Mutating a minibinder against a winged helix DNA-binding protein

The target was a winged helix DNA-binding protein from an uncultured Novosphingobium sp.

Target sequence: MIADERARELLRAAFDLFSDEPLIDPVETASSPSRPRDRIDFAEKLYNLRSARAETFGHDLFGEPAWDILLDLFIQKGRGRRVSVTSACIASNVPATTALRWISILGDRGLIEKRNDPEDKRRTFLEISERGLREMTHFLTNLSSSRESDNGRP

Starting binder, 68 residues: PPFTDEEFDEAAAQLEDRVEALADEVLGSSPELAEGLADLMLKIKRASYNRGSARNFRIFQEINRRLQ

The two are predicted to dock like this:
């Protein structure tokens, strides 16, 4: 009813606002190599390049939902934020049931963790785990070297 | 830039949270609207990963204003 009307108006306005979007243009002139932000910036670019590929050629041809979830959680951890299960599913860009399966697999492998609000146990959020954070940091730092190493050697 | 990285990130985070809340609110009455709002969340997330974009910052501010 009222919420439905707000949603319709919002969607129309939002699509109009985003309609000129696509020219990439961005010029951040200074990034400090000593800031953790540089690794987060690289992860952001990786996520958006993968999304741009899917938009260009169709998501059906490509899919690494676990990787997209890991990238999103890594970025958000660096921003000091927790990620709702819904937001993580959105980040994967596959149907929610498929995304939930990958979230479960990532948790079983110790790469992500569920977090509860201590005051409201109905609220569950996801974070990249300490191990996941360490491994993602190493991967992004040593990208070419990591590909050539075997069995966890740097 | 006329905004900091923190201002940009906060505007994007507020917007994503508000759109998620609205999608939850309409899911029972209109799954189609909830699906459209989920698509919007993806657009917001992609736009938020292009920091420094004055255009994207203005879009976040405008949609946040409409959600007040």

All structures and binding effects described here, however plausible, were computed rather than measured.

Step 1. The binder received Ala13→Asp/Leu67→Tyr. Ala13, in helix 1, had rested against target Arg81; Leu67, in helix 3, had touched target Leu10 and made a backbone hydrogen bond to target Arg6. In this variant, the predicted interaction was weakened, and the starting design remained the parent. Asp13 formed a salt bridge with Arg81, and Tyr67 hydrogen-bonded to target Glu9, but the Arg6 bond was gone and binder Leu40 and Ile63 lost touch with Leu10. The bulky ring may have disturbed nonpolar packing worth more than the new polar contacts.

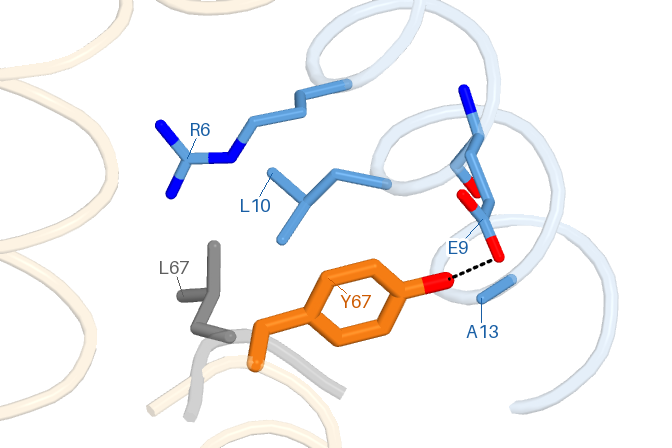
Leu67→Tyr beside target Arg6, Glu9, Leu10 and Ala13, with the old side chain gray, the new one orange and target residues blue. Throughout, dashed lines are the polar contacts of just the one model drawn; only those that persist from model to model count as bonds in the text.

Step 2. Ala13→Asn/Arg46→Phe changed the neighbor of target Arg81 again, along with a helix 2 arginine that had contacted target Asn48 and Ser51 and paired with target Glu55. Bearing these mutations, the binder was predicted to bind less strongly, and both were dropped. Asn13 found no steady partner. Phe46 reached target Leu23, Ile24 and Tyr47 but gave up the salt bridge, while binder Tyr49 lost its hydrogen bonds to target Asn48 and Gln76. The added nonpolar contact apparently did not repay those losses.

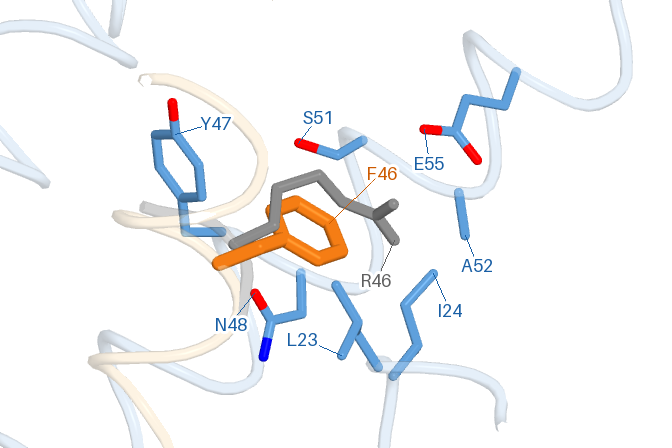
Arg46→Phe among target Leu23, Ile24, Tyr47, Asn48, Ser51 and Glu55.

Step 3. In Asp9→Glu/Ser53→Asn, the helix 1 aspartate had formed a salt bridge with target Arg79, and the loop serine had no steady target contact. The pair was classed as affinity-enhancing in the prediction and became the parent. Glu9 kept the bridge, although it also approached the like-charged target Glu44; Asn53 gained no steady partner. The longer acid may have met Arg79 more comfortably, but the contacts did not clearly explain the gain.

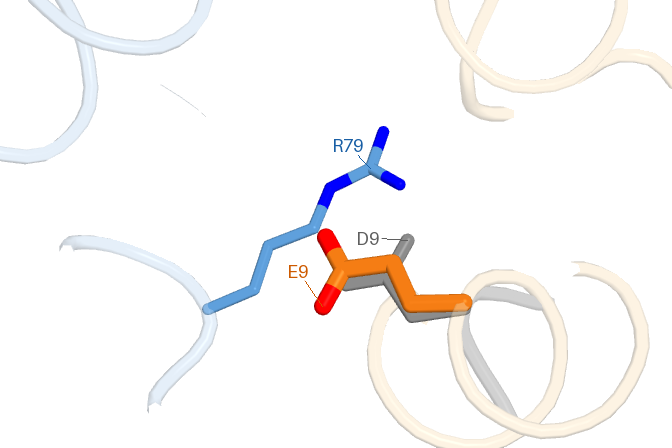
Asp9→Glu next to target Arg79.

Step 4. Ile44→Arg/Asn50→Gln replaced a helix 2 residue that had grazed target Phe18 and a loop residue lying against target Ile24. In the model, this binder fell far short of the parent and was set aside. It could not be placed reliably on the target, so its contacts were unknown. A long, charged arginine beside Phe18 was a plausible problem, though the longer amide at 50 could also have contributed.

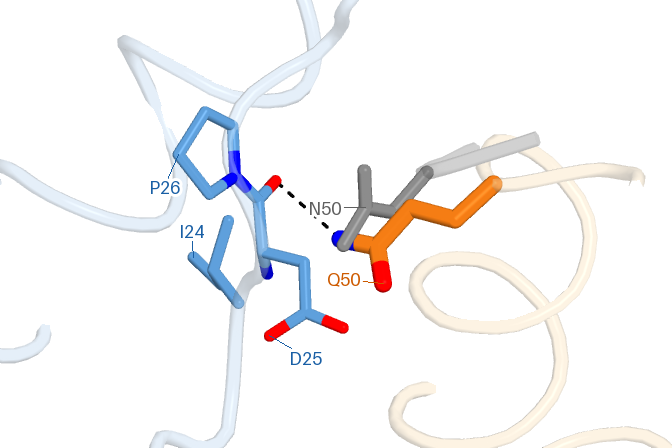
Asn50→Gln near target Ile24, Asp25 and Pro26.

Step 5. The binder next carried Asp5→Ser/Ile59→Asp. Asp5, in helix 1, had paired with target Arg37, and Ile59, in helix 3, had lain against target Leu17 and Phe18. The prediction made this a likely better binder than the parent, which it replaced. Ser5 only brushed Arg37. Asp59 kept both of the isoleucine's neighbors and added a hydrogen bond to the Phe18 backbone, while binder Leu15 and Phe60 came into contact with Phe18. A short acid may have suited this target loop by anchoring its backbone, though neither mutation was tested alone.

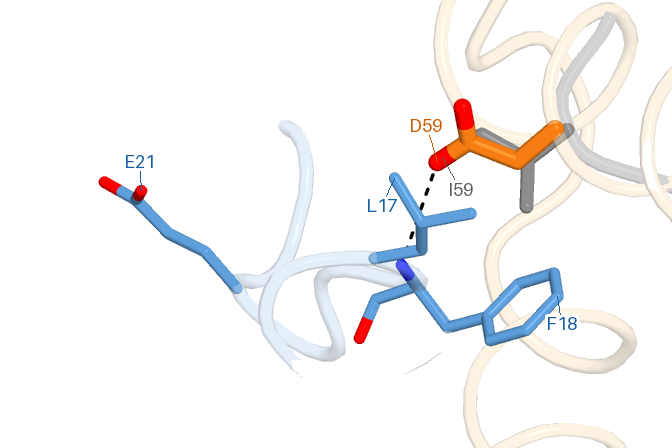
Ile59→Asp beside target Leu17, Phe18 and Glu21.

Step 6. Ala23→Phe/Asp39→Glu altered positions in helices 1 and 2 that had made no steady target contact. The mutations left predicted binding about the same, and the parent was retained. Phe23 settled against target Thr86, while Glu39 remained without a partner. A ring evidently fitted there but seemed to add little.

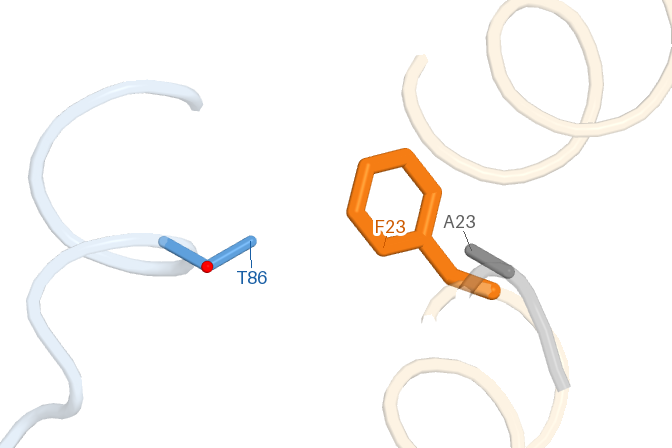
Ala23→Phe next to target Thr86.

Step 7. Glu9→Asp/Asn50→His/Gly52→Ser shortened the acid paired with target Arg79 and changed two loop residues. In the parent, Asn50 had touched target Pro22 and hydrogen-bonded to the backbone of target Leu23; Gly52 had no steady contact. In this variant, the modelled interaction was weakened, so nothing was kept. Asp9 still paired with Arg79, His50 hydrogen-bonded to target Asn48 instead, and Ser52 found no partner. Binder Asp59 also lost its bond to target Phe18. Losing these backbone anchors may have mattered, as may reversing the position 9 mutation of step 3.

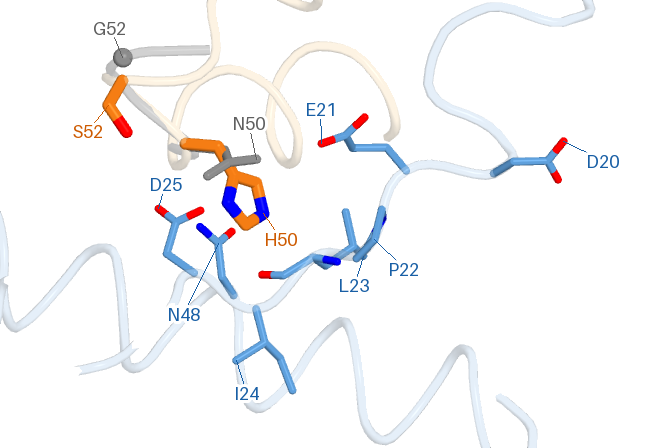
Asn50→His/Gly52→Ser near target Asp20 through Asp25 and Asn48.

Step 8. The mutations were Glu20→Asn/Phe60→Met. Glu20, in helix 1, had hydrogen-bonded to target Ser84 and touched target Thr86; Phe60, in helix 3, had leaned on target Phe18. With this pair, the binder was expected to bind far less strongly, and the parent stood. Asn20 kept the Ser84 bond but no longer reached Thr86, and Met60 still touched Phe18. Binder Glu16 lost its bond to target Ser87, and binder Lys45 its close packing with target Asp72. Removing the acid may have loosened this polar network, although the lost aromatic ring could share the blame.

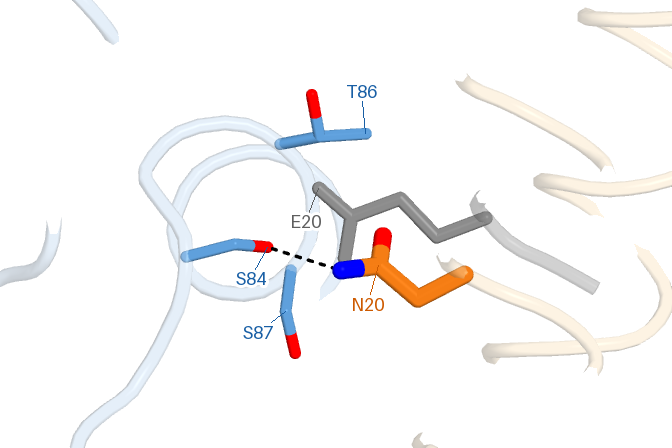
Glu20→Asn beside target Ser84, Thr86 and Ser87.

Step 9. Ser5→Lys/Val26→Arg placed positive charges in helix 1, where Ser5 had skimmed target Arg37 and Val26 had touched target Ala3. The pair was classed as affinity-reducing in the prediction and was discarded. Arg26 kept the Ala3 contact and formed a salt bridge with target Asp4, but Lys5 sat near the like-charged Arg37, and binder Leu22 lost Ala3. Repulsion and looser packing may have outweighed the new bridge.

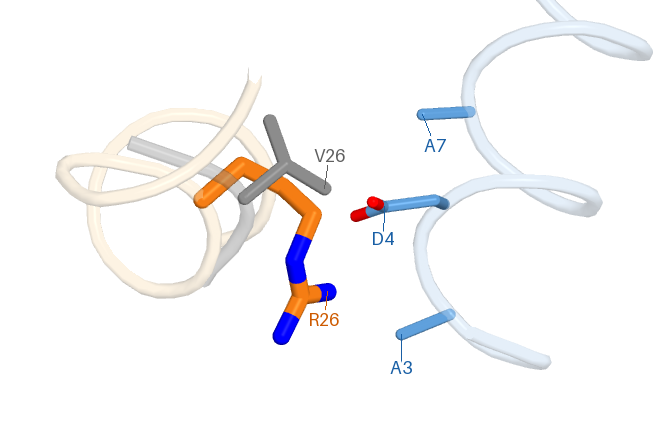
Val26→Arg near target Ala3, Asp4 and Ala7.

Step 10. Glu16→Arg/Glu20→Gln replaced the helix 1 acids that had hydrogen-bonded to target Ser87 and Ser84, respectively. The resulting binder was predicted to underperform the parent by a wide margin and was not kept. No dependable binding arrangement emerged. With target Arg79 and Arg81 nearby, reversing one negative charge and removing another probably made this face a poor electrostatic match.

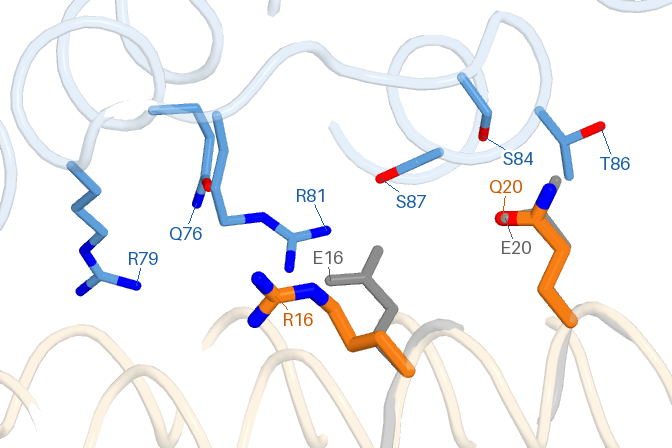
Glu16→Arg/Glu20→Gln laid onto the parent's pose, with target Gln76, Arg79, Arg81, Ser84, Thr86 and Ser87.

Step 11. This step combined Tyr49→Arg/Asn53→Thr/Asp59→Tyr. Tyr49, in helix 2, had nestled among target Glu44, Tyr47, Ile75 and Arg79, hydrogen-bonding to target Asn48, Asp72 and Gln76. Asn53 had lightly touched target Ser19 and Leu23, and Asp59 had held the backbone of target Phe18. By prediction, the variant was likely a far poorer binder than the parent, which stayed. Its position on the target was unresolved. Arginine probably could not reproduce the fit of the tyrosine ring and hydroxyl, and the loss of Asp59 may have compounded that.

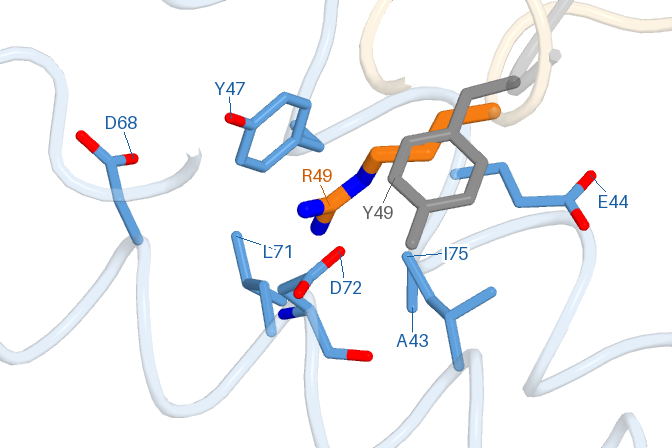
Tyr49→Arg laid onto the parent's pose, with target Glu44, Tyr47, Asp68, Leu71, Asp72 and Ile75.

Step 12. Leu42→Asn/Tyr49→Thr changed the same tyrosine and a helix 2 leucine that had contacted target Ile90 and Asn93. The mutations greatly weakened predicted binding and were dropped. The model again offered no trustworthy complex. Threonine was presumably too short to fill the tyrosine's site or reach target Asp72 and Gln76, while asparagine put a polar group beside the nonpolar Ile90.

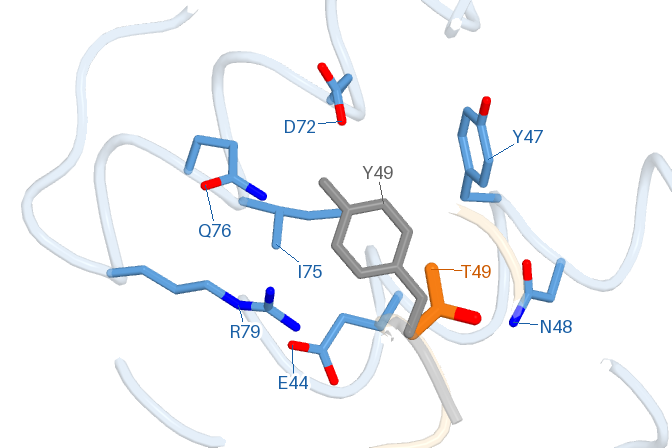
Tyr49→Thr laid onto the parent's pose, with target Glu44, Tyr47, Asn48, Asp72, Ile75, Gln76 and Arg79.

Step 13. Leu40→Ile/Lys45→Glu also fell in helix 2. Leu40 had sat among target Leu10, Leu11, Ala14 and Phe18; Lys45 had paired with target Asp72, hydrogen-bonded to target Ser87 and touched target Ala91. In this variant, the computed interaction was severely weakened, leaving the parent in place. No reliable pose was found. Glutamate would be expected to repel Asp72, and isoleucine, branched nearer the backbone, may have fitted the leucine's site poorly.

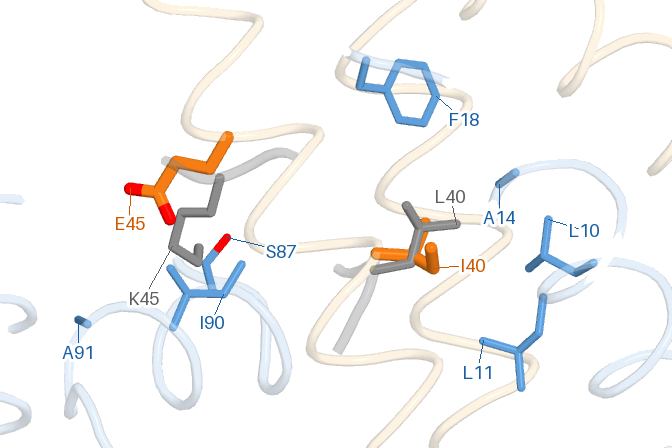
Leu40→Ile/Lys45→Glu with target Leu10, Leu11, Ala14, Phe18, Ser87, Ile90 and Ala91.

Step 14. Glu20→Val/Leu22→Ile replaced the helix 1 partner of target Ser84 and Thr86, and a leucine lying along target Ala3, Arg6 and Ala7. Bearing these mutations, the binder was predicted to bind less strongly and was not carried forward. Val20 touched target Thr86 and Ser87 but could not bond to Ser84, and Ile22 lost Ala3. Despite some new contacts elsewhere, binder Glu16 and Ser29 lost their bonds to target Ser87 and Asp4. As in step 8, replacing Glu20 coincided with loss of the Glu16 bond, suggesting that the acids worked together.

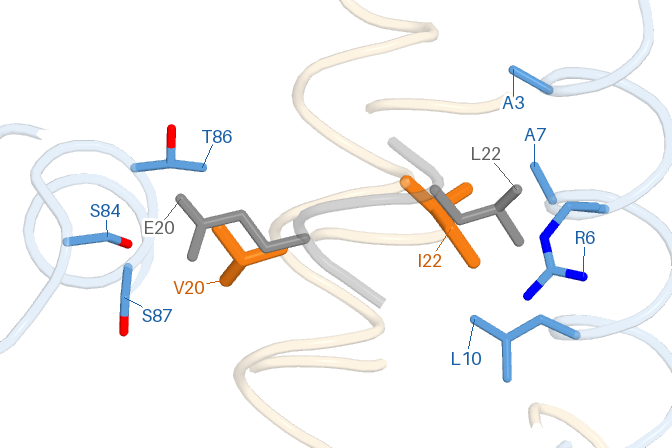
Glu20→Val/Leu22→Ile with target Ala3, Arg6, Ala7, Leu10, Ser84, Thr86 and Ser87.

Step 15. Leu15→Ala/Ala23→Phe/Asp39→Glu joined the pair from step 6, at positions with no steady contact, to the trimming of a helix 1 leucine that had touched target Phe18. The combination was classed as affinity-enhancing in the prediction and became the parent. Ala15 and Glu39 had no steady target partner, Phe23 again met target Thr86, and binder Arg55 gained a salt bridge with target Asp20. Because the pair alone had been neutral, the gain pointed to Leu15→Ala, at least in this background. The smaller side chain may have let the helices settle better around Phe18.

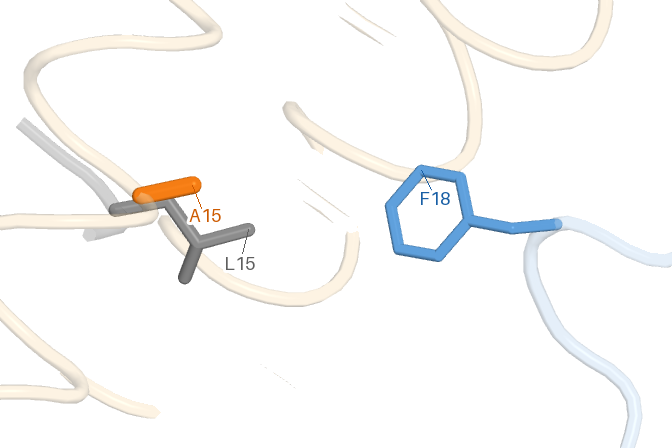
Leu15→Ala near target Phe18.

Step 16. Val26→His/Lys45→Thr changed the helix 1 contact with target Ala3 and the helix 2 partner of target Asp72 and Ser87. In the model, this binder greatly underperformed the parent and was discarded. It had no credible placement on the target. Threonine lacked the reach and charge to pair with Asp72, which fitted step 13 in suggesting a need for lysine, though the bulkier His26 may also have hurt.

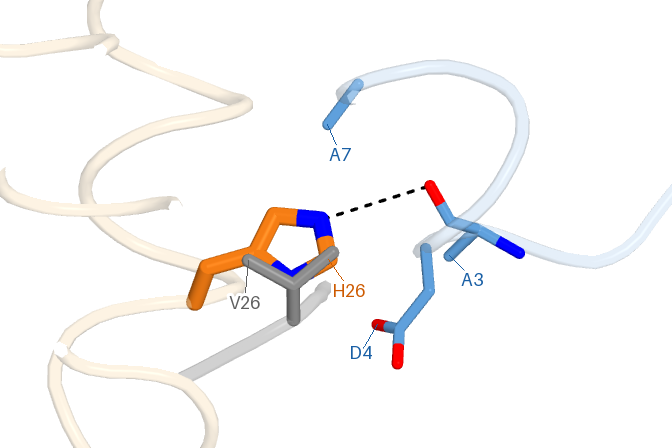
Val26→His near target Ala3, Asp4 and Ala7.

The best design was that of step 15, carrying Asp5→Ser/Asp9→Glu/Leu15→Ala/Ala23→Phe/Asp39→Glu/Ser53→Asn/Ile59→Asp. It was predicted to bind far better than the starting design, with a confidently modelled interface.

Final binder: PPFTSEEFEEAAAQAEDRVEALFDEVLGSSPELAEGLAELMLKIKRASYNRGNARNFRDFQEINRRLQ

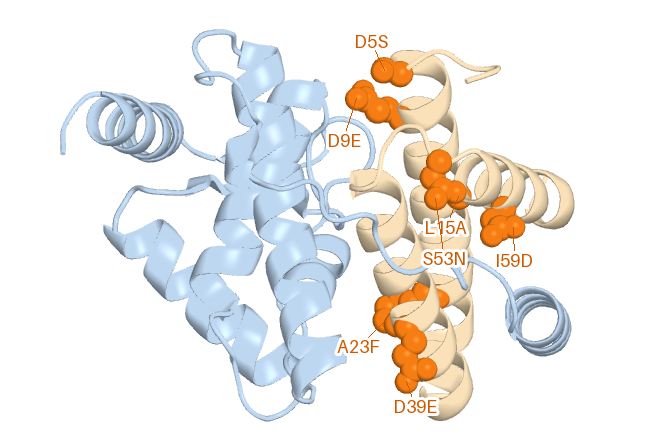
The whole final complex, with the target pale blue, the binder pale orange and side chains that differ from the start as orange spheres.

The predictions favored a binder anchored by helix 2, although mutations came in groups and single-position preferences were mostly inferred. Position 49 appeared to need tyrosine, with its ring by target Tyr47 and Ile75 and hydrogen bonds to target Asp72 and Gln76. Position 45 appeared to need a long, positive side chain for Asp72. Nonpolar binder residues covered the target's hydrophobic patches: Leu40 by Leu10, Leu11 and Phe18; Met41 and Leu42 by Ile90; and Ile44, Phe60 and Ile63 around Phe18.

On helix 1, the models favored glutamates: at 9 for target Arg79, at 16 for target Ser87, and at 20 for target Ser84 and, in the final complex, Arg123. They also favored alanine at 15, and the best design kept a short acid at 59 bonded to the target's Phe18 backbone. The changes to avoid, by these predictions, were replacing binder Tyr49, Lys45 or Glu20, putting positive charge near the target's arginines, and enlarging side chains at 26, 50 or 67. A new salt bridge or extra contact did not by itself ensure better predicted binding, particularly when established contacts were lost with it.